# Reading a minibinder interface on CopR

The target is the transcriptional activator protein CopR from Bacteroidota, possibly just one domain of it.

Target sequence: MILIVDDKPENIFSLDKTLQAKGFRTDSALSGEEALKKCLKNEYALIILDVQMPEMDGYEVAEFLSSSKKTKDIPIIFLPPRQKLTGSFPNLLTLTVWRA

Starting minibinder, 94 residues: SNITIEEIIIIVIGVNAVQYFPSDEDFDKFFKGVEEEAKGMSAEANDLALNYVEARKKLFSAKEKRPLKRLDRFKKMFKKAKKKAEKKEAAANN

Modelled complex:
């Protein structure tokens, strides 16, 4: 199951529909707090995590997830903020995928 | 589905980035990196990418010309990569 975390429902909807059309099970959270609560109750193979969210941003969510044995090994995609997107895309998996 | 988690990562990061580049030169370098990754993706993964491009286009108004133009570039690229992957997969099944 793939967790999609974004404070904007339209971003979640577009990705949910696209992934579900290919047979993936998806879940969603509209906030960092909701995402953390869901990770306590469910198991995810991937978390797609928007960084720019009010109250609790995506980096804060990732820090909390890294502190728990249940969630520390789940791969997290950060939707790219304005950081260091100059140059190339040579190792996206190593630059934007966080594994604690 | 036979789409890998790594393919989903490439697609989501690549397509979402159309709104983050202030310069076309920096976007072009990023785009070429995604294009190289797409060469190794399955036909089914490239089809997912095409569907996601169309879904993202709906989130931009017609006045937001730069991200829409970048999405059209991705559409052309994933379409080519899908056709190439289909040929390779058909040959492997023979």
């Amino acid at each position: 199951m793939i967790l999609i975390v974004d404070d904007k429902p339209e971003n979640i909807f577009s990705l949910d529909k696209t992934l579900q059309a290919k047979g993936f099970r998806t879940d969603s959270a509209l906030s960092g707090e909701e995402a953390l609560k869901k990770c306590l109750k469910n198991e995810y193979a991937l978390i797609i995590l928007d960084v720019q969210m009010p109250e609790m941003d995506g980096y804060e969510v990732a820090e909390f997830l890294s502190s728990s044995k249940k969630t520390k090994d789940i791969p997290i995609i950060f939707l790219p903020p304005r950081q260091k997107l100059t140059g190339s895309f040579p190792n996206l998996l190593t630059l934007t995928v966080w594994r604690a | 589905s036979n789409i890998t988690i790594e393919e989903i990562i490439i697609i989501v990061i690549g397509v979402n980035a159309v709104q983050y580049f202030p310069s076309d030169e920096d976007f072009d370098k990023f785009f070429k990196g995604v294009e190289e990754e797409a060469k190794g993706m399955s036909a089914e993964a490239n089809d997912l990418a095409l569907n996601y491009v169309e879904a993202r286009k709906k989130l931009f108004s017609a006045k937001e010309k730069r991200p829409l133009k970048r999405l059209d570039r991705f559409k052309k690229m994933f379409k080519k990569a899908k056709k190439k992957a289909e040929k390779k997969e058909a040959a492997a099944n023979n």

Binder helix 1 lies across a hydrophobic surface that includes target L15, L19, L46, I48 and I77. Helix 3 follows the target helix from E10 to K22, while helix 2 and the end of helix 1 meet a target loop running from P80 past F89.

All structures and binding outcomes here are computational estimates, and none has been measured. Each variant is built on and compared with the incumbent, the best design so far. Substitutions always refer to the binder.

## 1. S1->T, I3->W, F21->W, F30->V

Q: What happens when both ends of the interface change together?

A: The calculation disfavors these four substitutions. In the incumbent, binder S1 and I3 meet target K22 and F24, F21 rests on target L85, and F30 grazes target G87. The variant has no reliable pose, and no single substitution can be blamed.

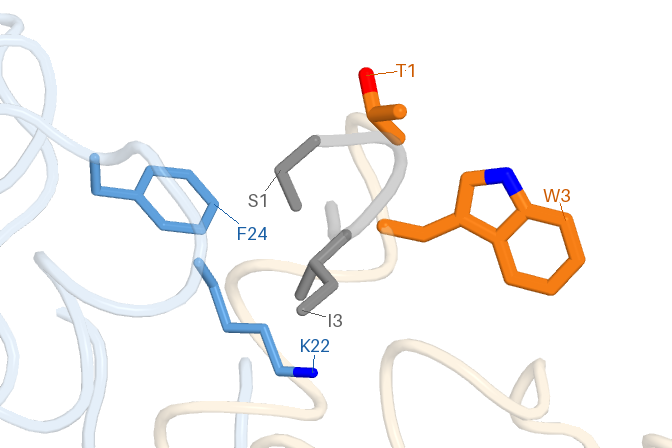
I3->W and S1->T overlaid on the incumbent's pose near target K22 and F24, with old side chains gray, new ones orange and target residues blue. The close-ups each come from a single predicted structure, whose polar contacts are dashed; a bond that most other predictions lack is treated as absent in the text.

## 2. D47->F

Q: How does a ring compare with an acid in helix 3?

A: D47->F is predicted to destabilize the complex. The aspartate forms a salt bridge with target K22, which phenylalanine cannot do. Losing that charge pair is the likely cause, though the new geometry is uncertain.

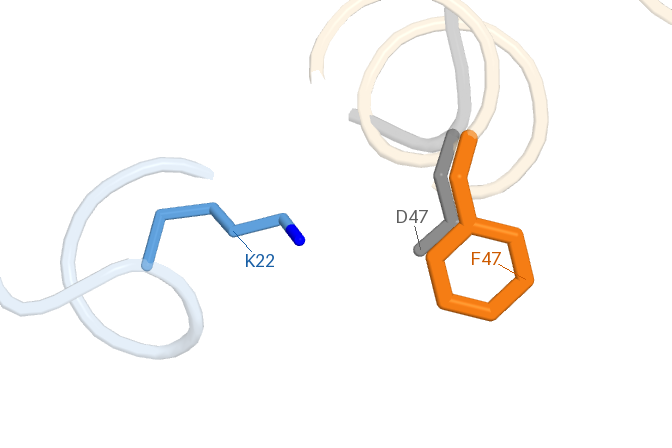
D47->F beside target K22.

## 3. I3->V, D26->P, K29->Q, D47->K

Q: What if position 47 turns positive, alongside three other changes?

A: This set is disfavored by the calculation, and its placement is unclear. Lysine at 47 would face target K22 with a like charge, and valine offers target F24 less surface. Binder positions 26 and 29 only brush the target, but proline could disturb helix 2.

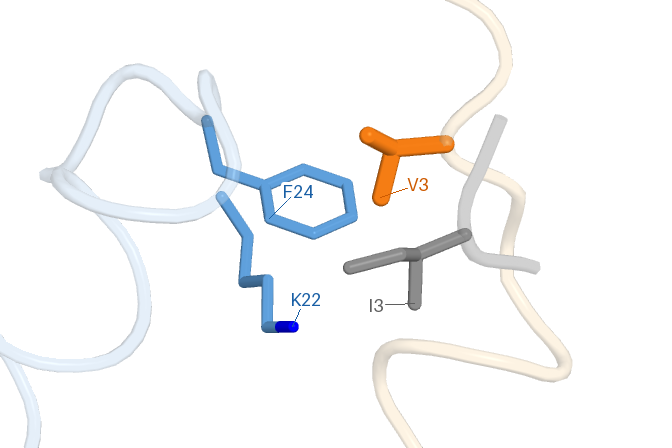
I3->V near target K22 and F24.

## 4. I5->K, I9->L, K29->Y, Y52->I

Q: How do substitutions spread over three helices fare?

A: Together they are predicted to destabilize the complex. Binder I5 and I9 originally share target L46, and Y52 covers target L15 and T18. No dependable pose emerges, so the cost of putting lysine against a hydrophobic strand is only one possible explanation.

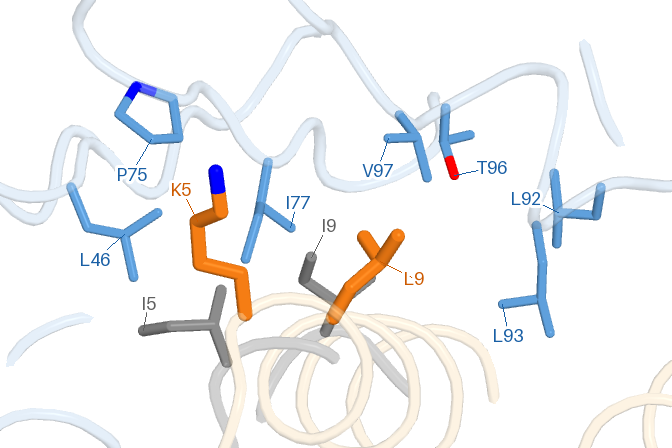
I9->L and I5->K among target L46, I77, L93 and V97.

## 5. I10->F

Q: What does a larger side chain do at position 10?

A: I10->F leaves predicted stability about the same, and the incumbent stays. Isoleucine has no consistent partner here. Phenylalanine reaches target F89, but binder I13 loses target L92, so the two effects may cancel.

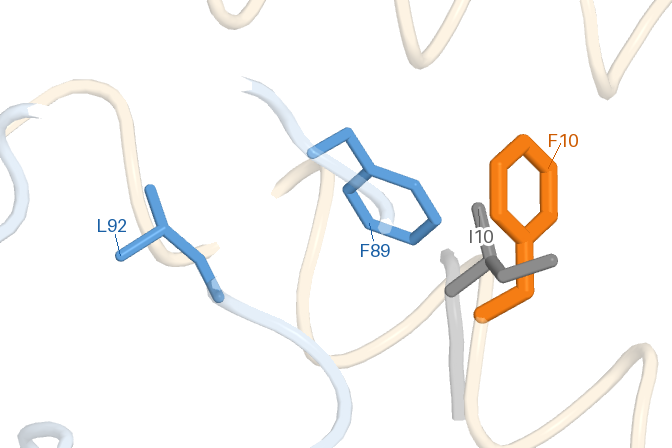
I10->F with target F89 and L92.

## 6. Y20->S

Q: What if the tyrosine ending helix 1 becomes serine?

A: Y20->S is strongly favored by the calculation and becomes the incumbent. Tyrosine leans on target P80. Serine instead hydrogen-bonds to the backbone of target P81 and touches target L85, while its own backbone bonds to that of target Q83, K84 and L85.

Binder A17 takes over the contact with target P80, although a few hydrophobic contacts disappear elsewhere. Removing the ring probably lets the two backbones come close enough to pair.

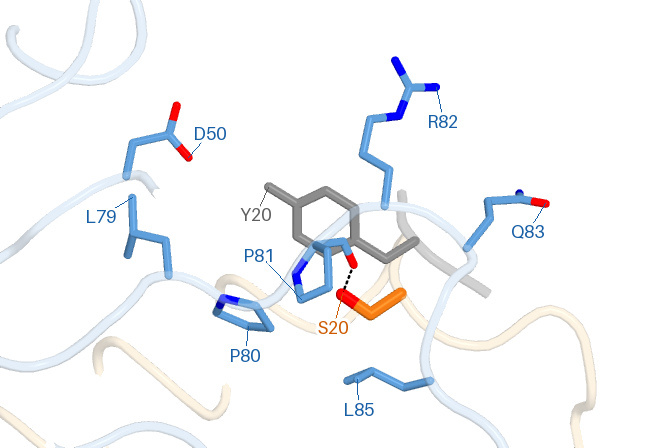
Y20->S beside target P80, P81, Q83 and L85.

## 7. V12->M

Q: How does a longer hydrophobic residue fare in the middle of helix 1?

A: V12->M is predicted to destabilize the complex severely. Valine sits against target L15 and I48, where a helix meets a strand. Methionine may be too long for that space, though there is no trustworthy pose to confirm a clash.

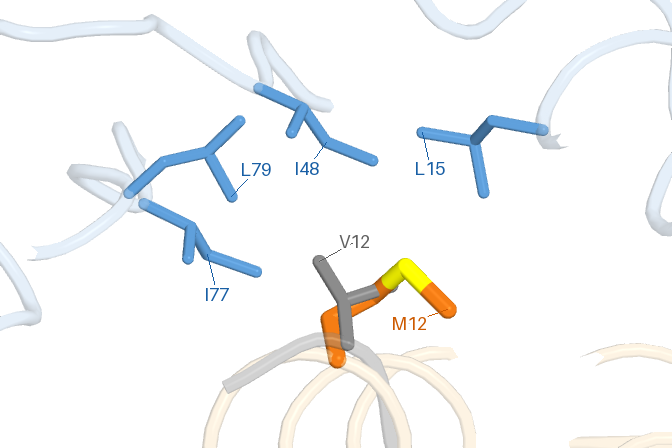
V12->M among target L15, I48, I77 and L79.

## 8. F21->L

Q: What follows from trading phenylalanine for leucine just after helix 1?

A: The calculation disfavors F21->L. Leucine keeps target L85 but loses target F89, and binder S20 gives up its hydrogen bonds to target P81 and L85. The ring seems to help hold its neighbor in position.

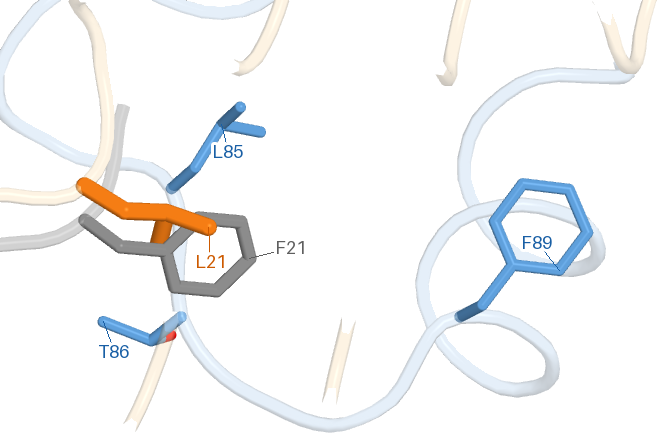
F21->L near target L85, T86 and F89.

## 9. A17->W, F21->T, F30->W, L48->E

Q: What do two tryptophans and two polar residues do together?

A: They are strongly disfavored by the calculation, which settles on no clear pose. Binder A17, F21 and F30 all contact the target loop in the incumbent, and L48 lies against target T18 and K22. Crowding, loss of the F21 ring and a partly buried charge could each contribute.

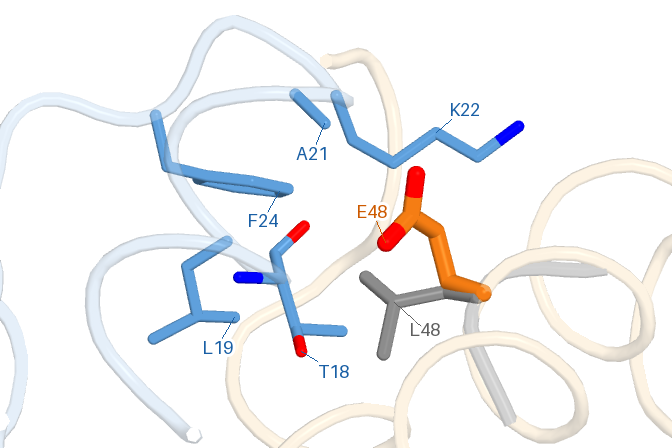
L48->E overlaid on the incumbent's pose near target T18, L19, K22 and F24.

## 10. P22->T

Q: Does it matter whether binder position 22 is proline or threonine?

A: P22->T is roughly neutral in the calculation and is not kept. Its contact shifts from target Q83 to K84. Binder E6 gains a salt bridge with target R99, perhaps offsetting loop contacts lost by binder F21 and D26.

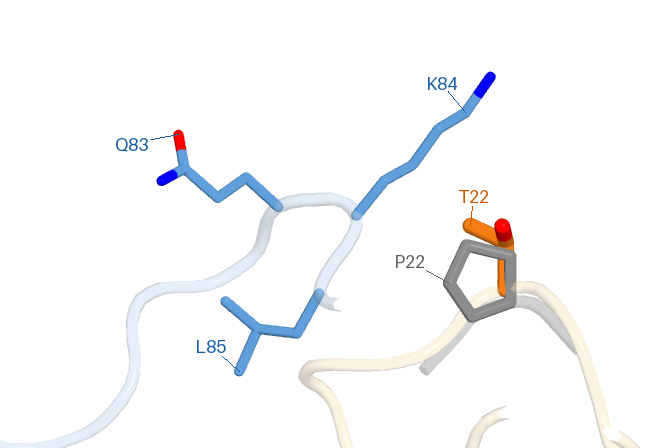
P22->T beside target Q83, K84 and L85.

## 11. I9->A

Q: What happens when a residue facing the target's strands is trimmed?

A: I9->A is predicted to stabilize the complex greatly, giving a new incumbent. Alanine still touches target I77, while binder I13 gains target L92 and binder I8 loses target L19. The helix may sit more comfortably, but these modest changes do not explain so large a gain.

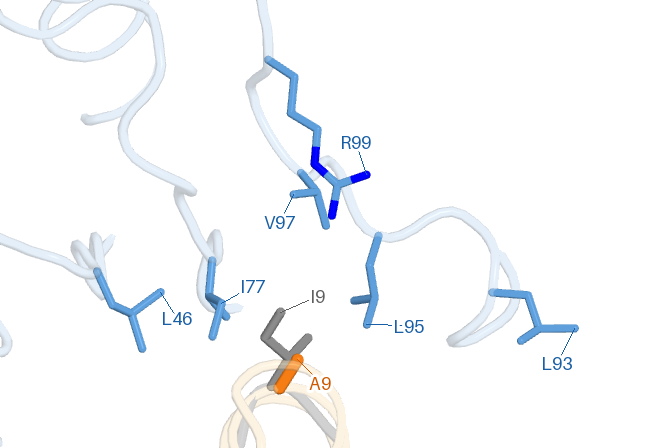
I9->A among target L46, I77, L95 and V97.

## 12. Q19->E, D26->W, E37->K, L48->M

Q: How does the design respond to three charge changes and a methionine?

A: The calculation favors this set, and all four substitutions carry forward. Binder M48 keeps leucine's contacts with target T18 and K22 and adds target L19. Where glutamine only skimmed the loop, binder E19 rests on target R82 and forms a backbone hydrogen bond with target Q83.

Binder W26 settles against target G87, while binder K37 stays marginal. The credit cannot be assigned to any one change.

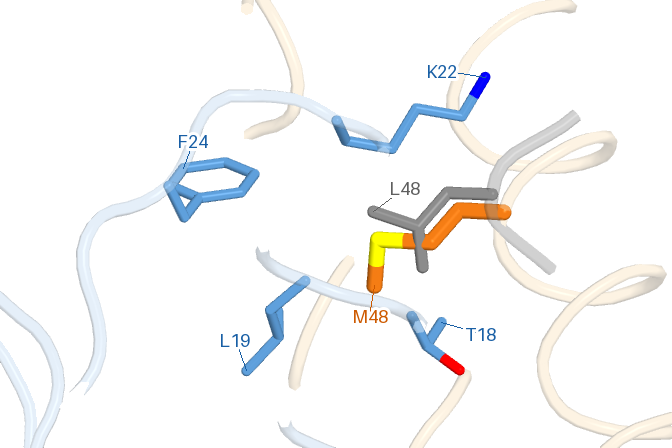
L48->M with target T18, L19, K22 and F24.

## 13. A9->W

Q: How does tryptophan compare with alanine at position 9?

A: A9->W is predicted to destabilize the complex. Alanine touches target I77 and T96, whereas tryptophan reaches target I77, L93, L95 and V97. However, binder V12 loses target L15 and binder I13 loses target I77. The ring may make its contacts by prying its neighbors away.

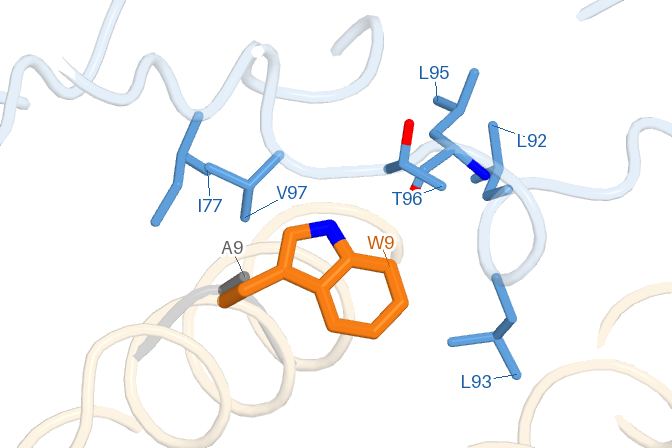
A9->W among target I77, L93, L95, T96 and V97.

## 14. I13->L, E19->H, K37->Y, R56->P

Q: What comes of changing these four helical positions at once?

A: The calculation strongly disfavors the combination and cannot place it reliably. In the incumbent, binder I13 contacts target I77, P80 and L95, and R56 hydrogen-bonds to target N11. Proline would remove that bond and could kink helix 3, though the other substitutions may also matter.

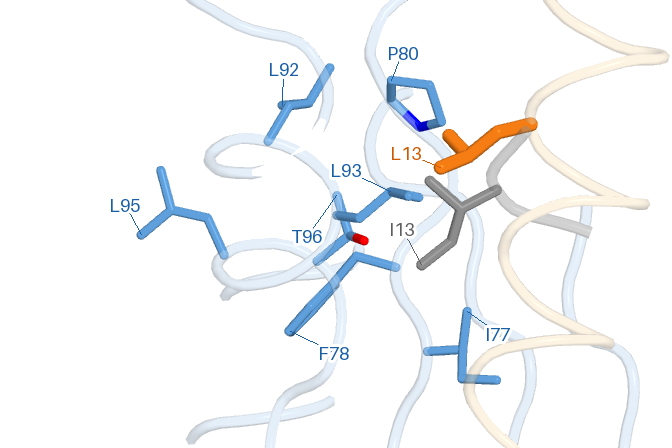
I13->L near target I77, P80 and L95.

## 15. I3->L, S20->Q, R56->L, N93->E

Q: What if glutamine takes position 20, with three changes elsewhere?

A: A large destabilization is predicted, with no credible pose. Glutamine may be too long for serine's place beside target P81, and leucine cannot reproduce arginine's hydrogen bond to target N11. Neither effect is isolated here. Binder N93 has no regular target contact to lose.

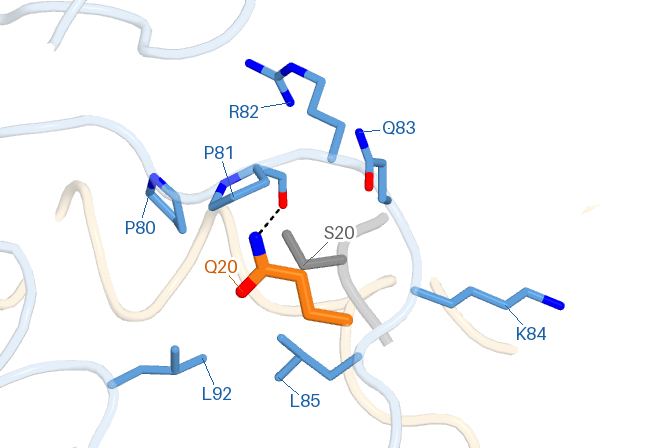
S20->Q beside the target loop from P80 to L85.

## 16. S1->N

Q: What does asparagine do at the binder's N-terminus?

A: S1->N makes little difference to the calculation, so serine stays. Serine touches target K22 and F24, while asparagine keeps the latter and hydrogen-bonds to the backbone of the former. The two arrangements appear comparable.

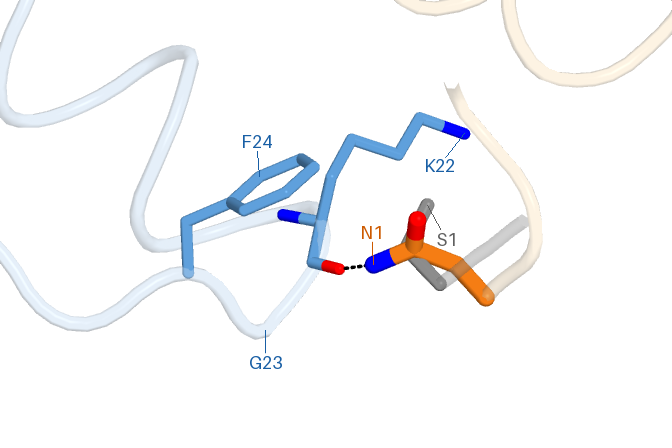
S1->N near target K22, G23 and F24.

## 17. P22->K

Q: How is a positive charge received at binder position 22?

A: Predicted stability is essentially unchanged by P22->K, and the incumbent stands. Proline lightly brushes target Q83 and L85, whereas lysine lies against target K84. Together with the threonine result, this suggests a tolerant position.

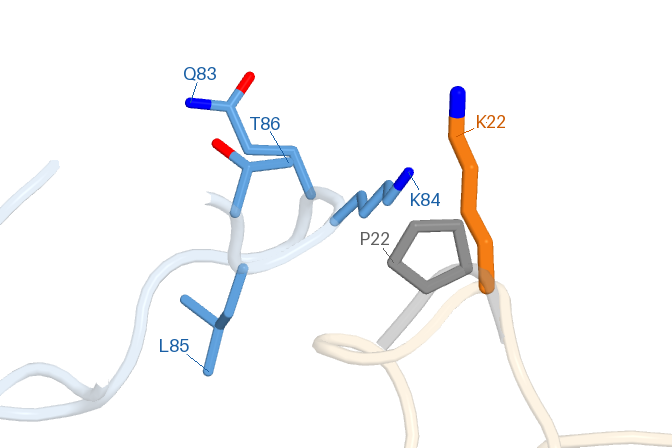
P22->K beside target Q83, K84, L85 and T86.

## 18. M48->R

Q: How is a positive charge received at binder position 48?

A: M48->R is strongly disfavored by the calculation. Methionine nestles against target T18, L19 and K22. The variant's pose is unresolved, but arginine would bring charge to a largely nonpolar patch beside a lysine. The earlier set containing L48->E is consistent with neither charge suiting this spot.

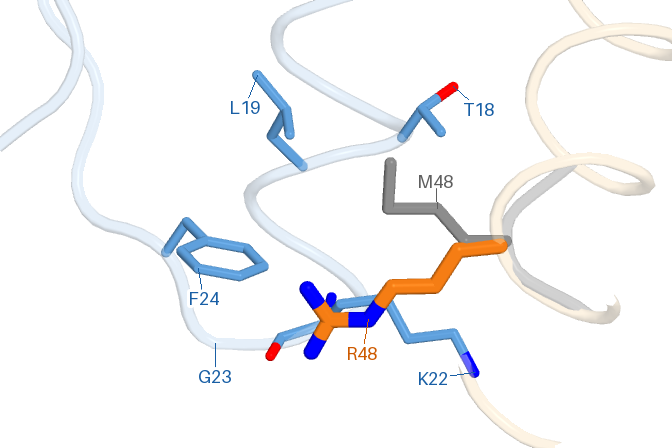
M48->R overlaid on the incumbent's pose near target T18, L19, K22 and F24.

## What CopR wants from a binder

The best design overall is variant 12, which the calculation favors far above the start. It carries I9->A, Q19->E, Y20->S, D26->W, E37->K and L48->M, and its interface is predicted with confidence.

Final sequence: SNITIEEIAIIVIGVNAVESFPSDEWFDKFFKGVEEKAKGMSAEANDMALNYVEARKKLFSAKEKRPLKRLDRFKKMFKKAKKKAEKKEAAANN

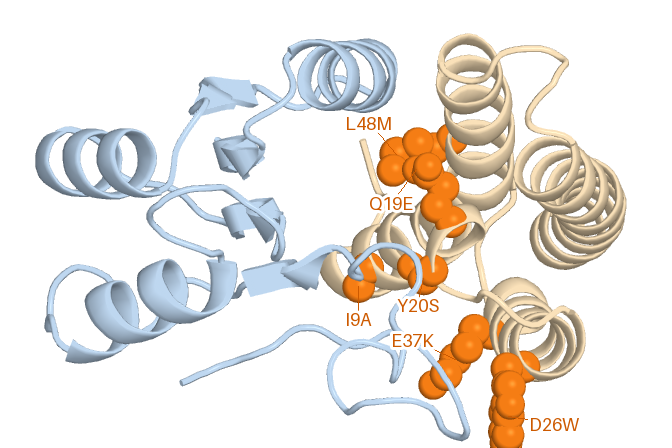
The whole final complex, with the target pale blue, the binder pale orange and side chains that differ from the start as orange spheres.

Along binder helix 1, the predictions favor a hydrophobic face of closely matched size. Binder I5, I8, V12 and I13 cover the surface around target L15, L46, I48 and I77. Alanine is preferred to isoleucine or tryptophan at position 9, and valine to methionine at 12.

At the target loop from P81 to L85, they favor backbone pairing, with a small serine at binder position 20 and an aromatic F21 next to it. On helix 3, they favor an acid at 47 facing target K22 and an uncharged, hydrophobic residue at 48. Binder Y52 and R56 extend that face, although neither is tested alone.

Binder positions 1, 10 and 22 tolerate the single substitutions tried. The predictions argue against bulk at 9, 12 or 20, against charge at 48, and against giving up the ring at 21 or the salt bridge at 47.